Scientist: The target is a DUF402 domain-containing protein from Chloroflexota, possibly just one domain of it, and the binder is a 67-residue minibinder.

Target: MKLFNVHSTKYDGGDHYRYQAQIIREEPDFMLLYKAPGEPMSGYRGSFPAKYHTLEFYWSKHYYNMSVVWYADWKPRMHYVNIATPATWHDGTLRFIDLDLDVVWFANGRVVLDDEDEFEQHQIKYGYPQELIAQAWESTYDVRALIAKRAPPFDGNAYSWRPNGPA

Starting binder: MKVFGALTDEEKAEVLEAVLNGEHLSLMEIFLLLDNEEEAEFALGYEERGLSKRESIRAVAEKIKSK

The predicted pose of the binder on its target:
């Protein structure tokens, strides 16, 4: 099992979350990671164990990343889309900057935009450039449109994934 | 150090009350805090019940405290 460190920060470089995940697939501009229940996570409020299966999608070209989340018994729960800078990775660590906005697509089909008020406060607190603000909103809109159309990577087929897939 | 993973119901309610008094939790953090499936689904489904996020957090905190 090959592990990768995931390290997200806020715009000022402050830590957000740190954890390890198993590498499932690595491509020049895409990384797929898996985190099993029980893996330690370190966040700004302390450390805690992961409770759920997550399959994590990272792109070097998109201002978002995505976690597909199941309960421990593999019942689908949600697609959690974090609006963030494109991921970069090297020397066993994947990094991105969290941009506050999240699009949550629940297994029952409901879609929620979370943390818009936090995003507005952080624009002032961290001094987000106007281009970054515009990019964050553009990505939010694009993600919601792709979900509504069930277009890849938001076609819902990821819920069928399991860690012991075809060799 | 764990903040979420071993909390009693009373400790969970205290964290949620702190959120209502000005602390912030994202929906993902609420999901992680409420490791009980029923509580998490209740908190995360607030729009279906005609509630704001804040109203849903209050309702969950009250439900936990009344056990």
């Amino acid at each position: 099992m090959k592990l990768f460190n995931v390290h997200s920060t806020k715009y000022d470089g402050g830590d957000h979350y740190r954890y390890q995940a198993q590498i499932i697939r690595e491509e020049p501009d895409f990384m797929l990671l898996y985190k099993a229940p029980g893996e330690p996570m370190s966040g700004y409020r302390g450390s805690f164990p992961a409770k759920y299966h997550t399959l994590e999608f990272y792109w070097s070209k998109h201002y978002y990343n995505m976690s597909v989340v199941w309960y421990a018994d593999w019942k689908p729960r949600m697609h959690y889309v974090n609006i963030a800078t494109p991921a970069t990775w090297h020397d066993g660590t994947l990094r991105f900057i969290d941009l506050d906005l999240d699009v949550v697509w629940f297994a029952n089909g409901r879609v929620v935009l979370d943390d818009e008020d936090e995003f507005e406060q952080h624009q002032i607190k961290y001094g987000y450039p106007q281009e970054l603000i515009a990019q964050a909103w553009e990505s939010t809109y694009d993600v919601r449109a792709l979900i509504a159309k069930r277009a890849p990577p938001f076609d819902g087929n990821a819920y069928s994934w399991r860690p012991n897939g075809p060799a | 150090m764990k903040v979420f993973g071993a909390l009693t119901d009373e400790e969970k309610a205290e964290v949620l009350e702190a959120v209502l008094n000005g602390e912030h939790l994202s929906l993902m953090e609420i999901f992680l805090l409420l490791d009980n499936e029923e509580e998490a689904e209740f908190a995360l489904g607030y729009e279906e019940r005609g509630l704001s996020k804040r109203e849903s957090i209050r309702a969950v905190a009250e439900k936990i405290k009344s056990k």

What is the site like?

Colleague: It is mostly strands and loops. Target residues F48, Y52, M78, Y80 and F106 offer hydrophobic surface, R45, K51, R77 and R110 positive charge, and D114 and D115 negative charge. Every structure and binding outcome here is computed by a prediction model, not measured.

Scientist: Each trial builds on the best design so far. Consider the binder swaps L27G, E37D and E41M. Do they raise, lower or preserve binding?

Colleague: They are predicted to preserve it, so the starting design stays. The pose shifts. In helix 2, G27 gives up leucine's packing on target D114, but its backbone hydrogen-bonds to both D114 and D115. In helix 3, D37 takes over E41's bonds to target Y71 and R77, while M41 packs on target F106, N108 and R110. Gains and losses seem to cancel.

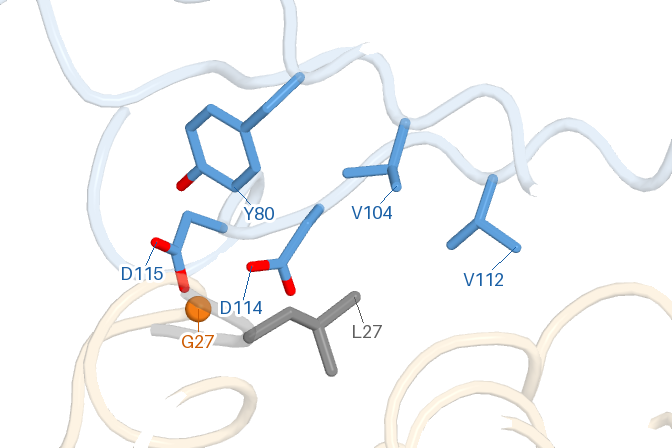
L27G near target Y80, D114 and D115, with the old side chain gray, the new orange and target residues blue. In every panel, a dashed line is a polar contact in that particular model; the description keeps to bonds found in a majority of the models.

Scientist: Would you expect E29R, E47R and E48M to help engagement?

Colleague: No, they should hinder it, and no reliable pose emerges. E29 in helix 2 normally hydrogen-bonds to target Y17 and Y44, while E47 and E48 in helix 3 form salt bridges with target R110. Removing both acids and putting an arginine there plausibly turns attraction into repulsion.

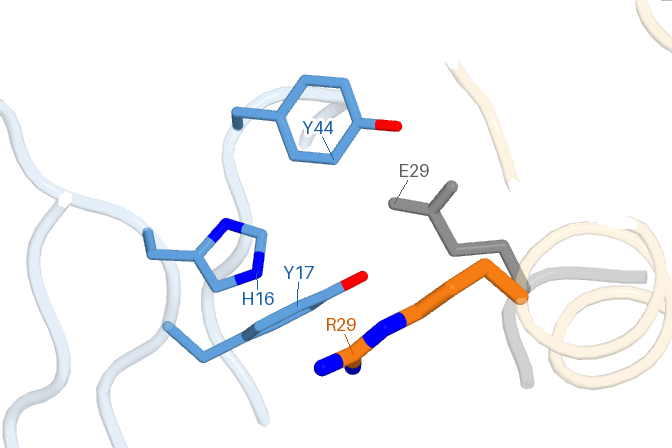
E29R overlaid on the earlier pose, near target H16, Y17 and Y44.

Scientist: How would binding shift with K2A, H24V and F31D?

Colleague: It would likely weaken, and the binder's placement becomes uncertain. Loop residue K2 has no steady contact to lose, but valine cannot make H24's side-chain hydrogen bond from a loop to target D115. F31 in helix 2 lies against target Y52, R77 and M78, a largely hydrophobic spot that probably suits aspartate poorly.

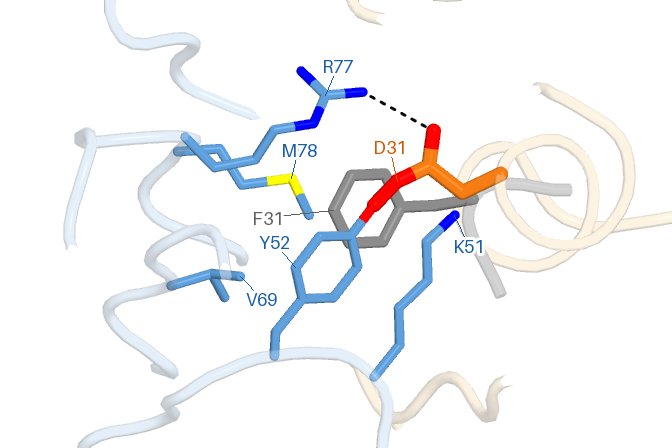
F31D near target Y52, R77 and M78.

Scientist: Can K2M, L34H and E37I be regarded as beneficial?

Colleague: No, they are predicted to be detrimental, with no dependable pose. Loop residue L34 only grazes target Y52. The most visible cost is E37's salt bridge to target K75, which isoleucine cannot form, though the swaps are not tested separately.

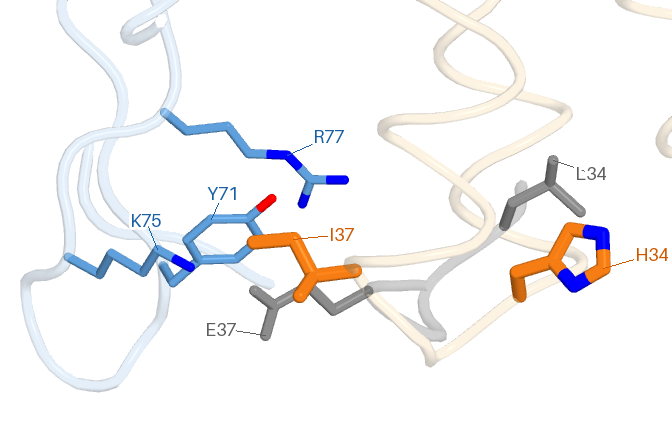
E37I and L34H overlaid on the earlier pose, near target Y71, K75 and R77.

Scientist: If the V3Q, L34M and K53W variant were made, would it lose grip?

Colleague: Yes, its modelled grip would loosen, leaving the pose unresolved. V3 in the first loop packs on target R45 and G46, and K53 in helix 4 pairs with target D114 and D115. Bulky, uncharged tryptophan is probably a poor partner for those acids.

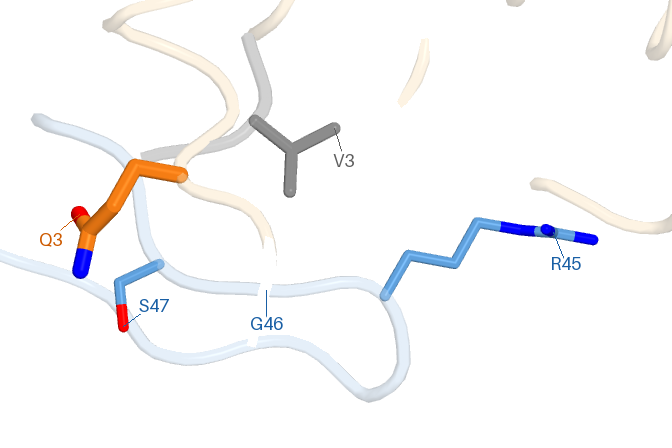
V3Q near target R45, G46 and S47.

Scientist: Is the L27G, E41H and E48H variant going to bind worse?

Colleague: No, about equally in the prediction, so it is not kept. The pose shifts, and G27's backbone bonds to target D115. H41 trades target Y71 and R77 for packing on F106 and a hydrogen bond to R110. H48 loses its hold on target N108 and R110, so those contacts seem replaceable.

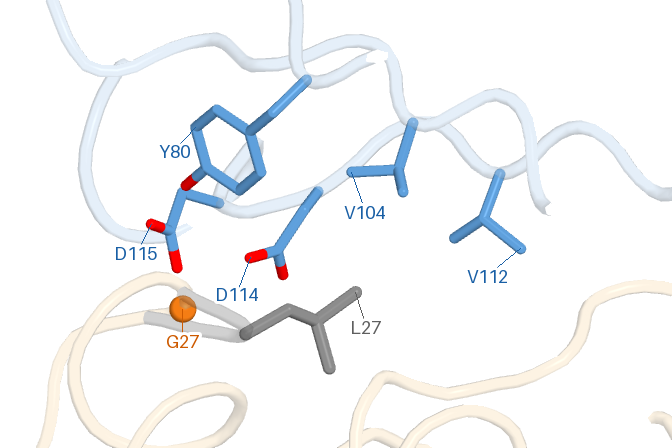
L27G near target V112, D114 and D115.

Scientist: Consider F4K, A40L and E48P. What happens to binding?

Colleague: Predicted binding falls, and the binder finds no convincing position. Lysine replaces a loop phenylalanine that packs on target R45 and F48, bringing like charges together. A40 in helix 3 just brushes target R77, and proline at 48 could distort that helix as well as removing an acid.

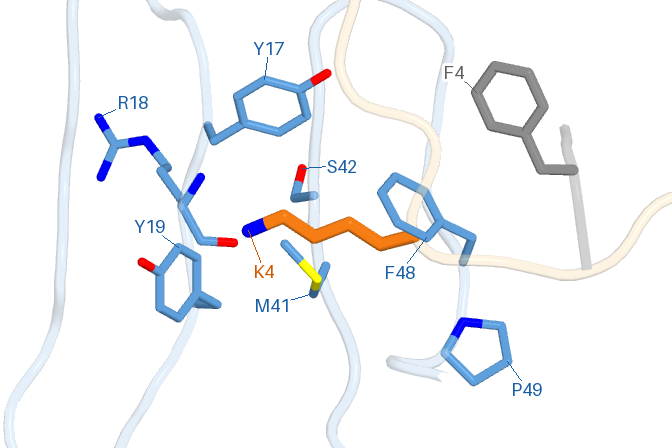
F4K overlaid on the earlier pose, near target Y17, F48 and P49.

Scientist: Would you expect L25Q, S26R and L27R to help?

Colleague: No, they should hinder engagement, and the pose is in doubt. In the loop before helix 2, L25 packs on target R45 and S26 skims target Y80, D114 and D115. Arginines might seem to suit those acids, but could crowd the close approach of L27's backbone to target D114.

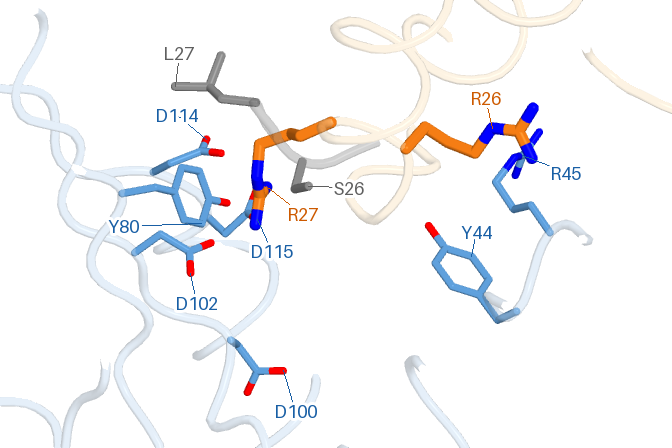
L27R and S26R overlaid on the earlier pose, near target Y80, D114 and D115.

Scientist: How would binding shift with G5A, E23P and L27M?

Colleague: It would likely weaken, with no trustworthy pose. G5 in the first loop barely reaches target F48, P49 and K51, and methionine could in principle keep L27's backbone bond. Proline removes E23's salt bridge to target R45 and constrains its loop, which may matter more.

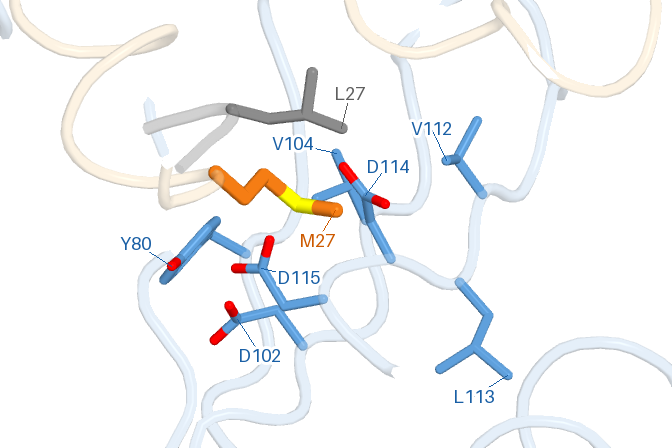
L27M near target V112, D114 and D115.

Scientist: Can E23L, F31L and L34Y be counted as beneficial?

Colleague: No, they are detrimental in the model, which cannot place the binder confidently. The salt bridge from E23 to target R45 is again impossible. Branched leucine may also fit target Y52 and M78 less well than F31 does, while tyrosine adds bulk at a marginal contact.

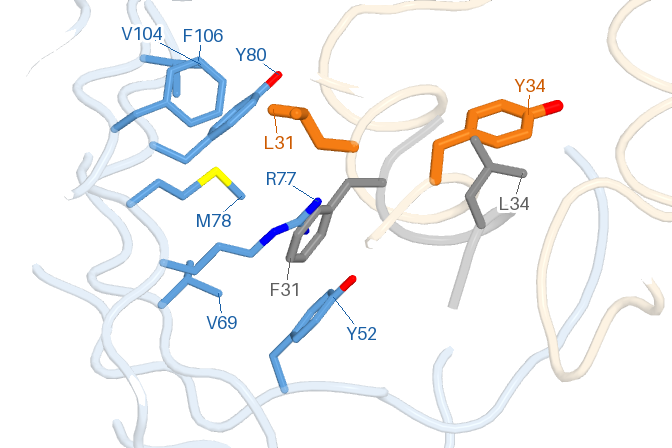
F31L and L34Y near target Y52, R77 and M78.

Scientist: With K2R, L25F and F31M, would the binder lose grip?

Colleague: No, its predicted grip stays about the same, and the starting design remains. R2 grazes the target, and F25 packs on target R45 as leucine did. In a shifted pose, M31 packs on target R77 and F106, and its backbone bonds to Y52 and R77. Flexible, hydrophobic methionine seems an adequate substitute for the ring.

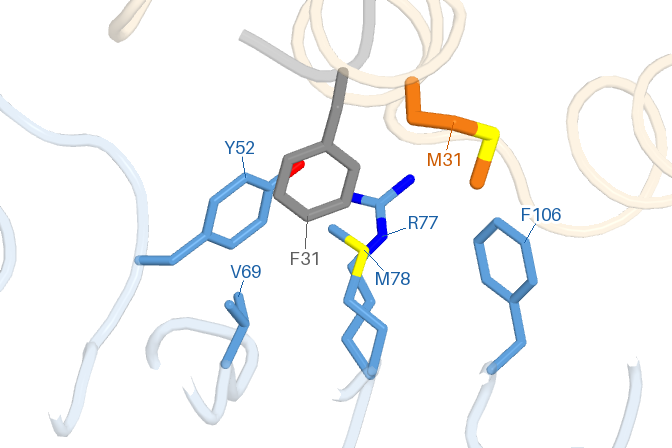
F31M near target Y52, R77 and F106.

Scientist: Is the F4Y, V15L and E48N variant going to bind worse?

Colleague: Yes, worse by prediction, without a settled pose. Tyrosine adds a hydroxyl where F4 meets target R45 and F48, V15 in helix 1 has no steady contact, and N48 lacks the charge to pair with target R110. The contacts do not explain why such mild swaps fare poorly.

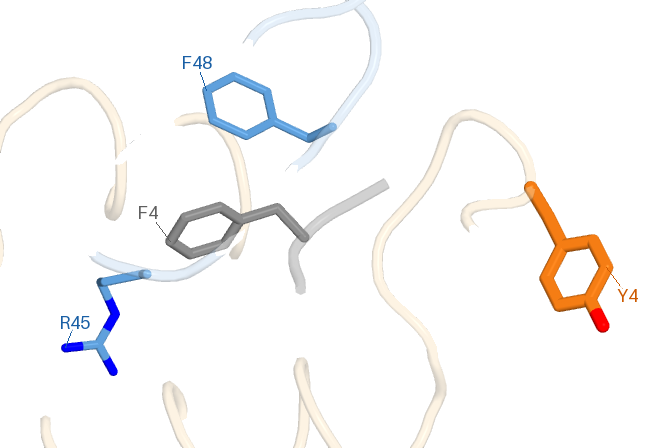
F4Y overlaid on the earlier pose, near target R45 and F48.

Scientist: Consider K2D, E29Q and Y46H. Which way does binding go?

Colleague: It is expected to drop, and the pose is unreliable. Y46 in helix 3 only lightly touches target V112. Glutamine can still hydrogen-bond, but may accept bonds from target Y17 and Y44 less well than charged E29.

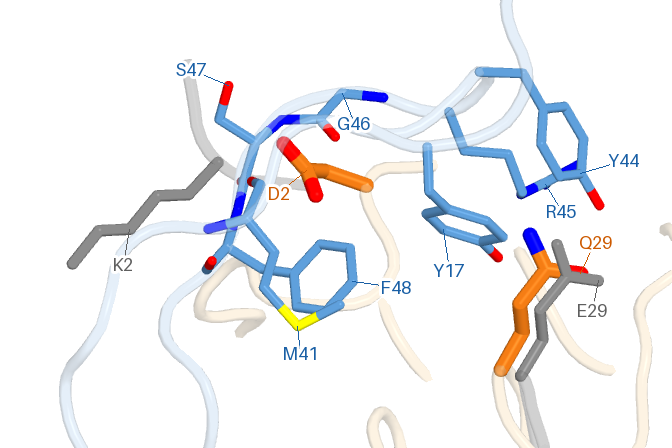
K2D and E29Q overlaid on the earlier pose, near target Y17, Y44 and S47.

Scientist: Would you expect M28E, D35P and E47R to help?

Colleague: No, they should hinder engagement, with no clear placement. M28 in helix 2 packs on target M78 and Y80, where burying an acid is probably costly. The other swaps remove salt bridges, from loop residue D35 to target K51 and from E47 to target R110.

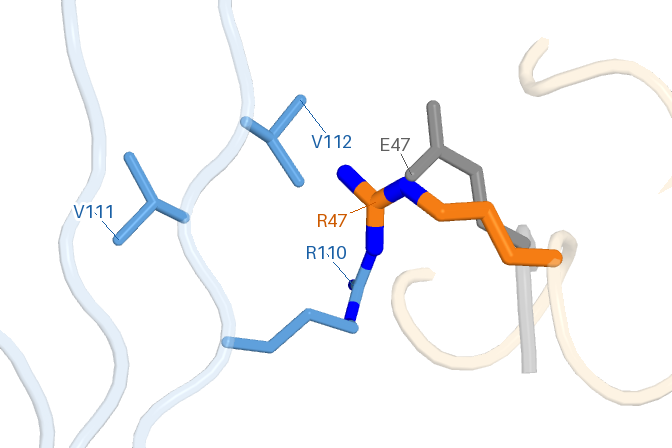
E47R overlaid on the earlier pose, near target R110, V111 and V112.

Scientist: How would binding shift with K2N, L32N and G45L?

Colleague: It would probably strengthen by a large margin, making this the best design so far. N2 grazes target S47, N32 in helix 2 packs on target F48 as leucine did, and L45 in helix 3 has no steady contact.

Scientist: Then what changes at the interface?

Colleague: M28 gains packing on target Y52 and a backbone bond to Y80, and E29 now packs on target Y17. The salt bridges from D35 and E37 to target K51 and K75 disappear. Replacing glycine may steady helix 3, but the contacts credit no single swap.

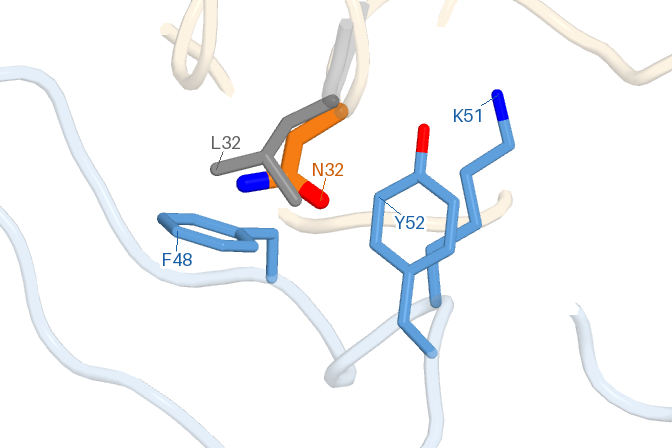
L32N near target F48, K51 and Y52.

Scientist: Building on that design, can F4A, E48A and K53R be regarded as beneficial?

Colleague: No, they are predicted to be detrimental and are dropped. A4 loses F4's packing on target S47 and F48 and its backbone bond to S47, and L27's backbone bond to target D114 also goes. E48 was barely touching target N108, and R53 keeps both salt bridges, so the missing ring is the likeliest cause.

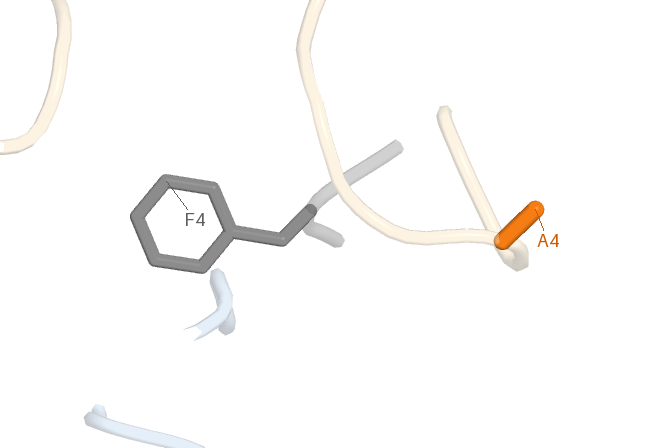
F4A, with the old binder overlaid on the new pose and no target residue close enough to draw.

Scientist: If the L7K, E48D and R49N variant were made, would it lose grip?

Colleague: No, its modelled grip would tighten, so these swaps are kept. The shorter acid D48 hydrogen-bonds to target N108, which E48 only brushed. Positions 7, in the first loop, and 49, in helix 3, have no steady contact before or after. V3 and F4 gain backbone bonds to target R45, while E29 stops packing on target Y44. The swaps share the credit.

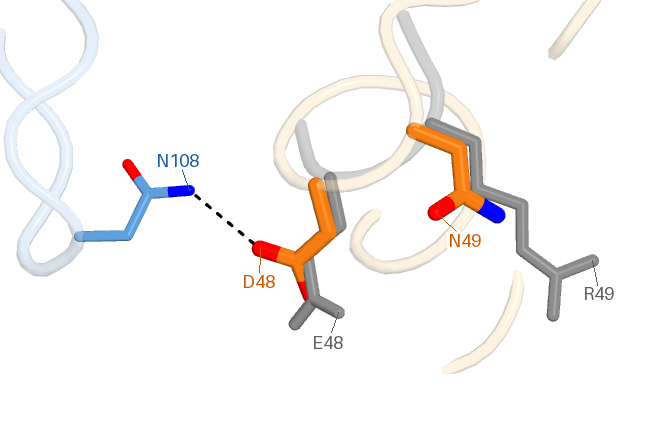
E48D and R49N near target N108.

Scientist: Which design is best overall?

Colleague: That last one, carrying K2N, L7K, L32N, G45L, E48D and R49N. Its predicted binding is far better than the start's, with a confidently modelled interface.

Final binder: MNVFGAKTDEEKAEVLEAVLNGEHLSLMEIFNLLDNEEEAEFALLYEDNGLSKRESIRAVAEKIKSK

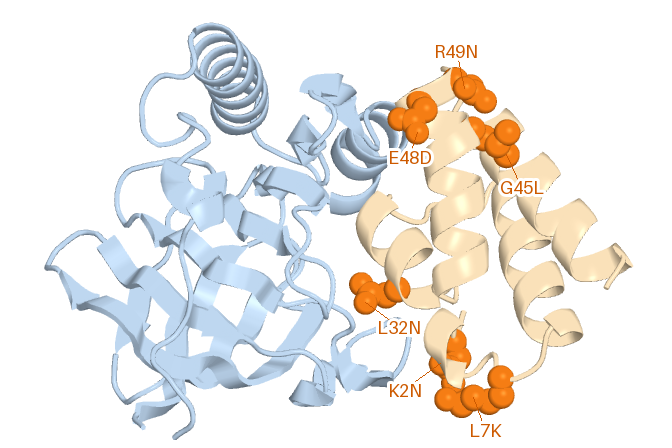
The final complex, with the target pale blue, the binder pale orange and changed side chains as orange spheres.

Scientist: So what does this target want?

Colleague: The predictions favor hydrophobic side chains at binder positions 28 and 31 against target Y52, M78, Y80 and F106, with phenylalanine or methionine at 31. They favor phenylalanine at 4 against target F48, and V3, E23, H24 and L25 around target R45. Position 27 seems to contribute mainly through its backbone.

Around that center, they favor acids at binder 23 for target R45, at 29 for Y17 and Y44, at 39 and 47 for R77, and aspartate at 48 for N108, plus a positive charge at 53 for D114 and D115. Since swaps come in groups, the cautions are inferences: avoid acids at 28 and 31, arginines at 26, 27 and 47, and losing F4 or the charges at 23, 29 and 53.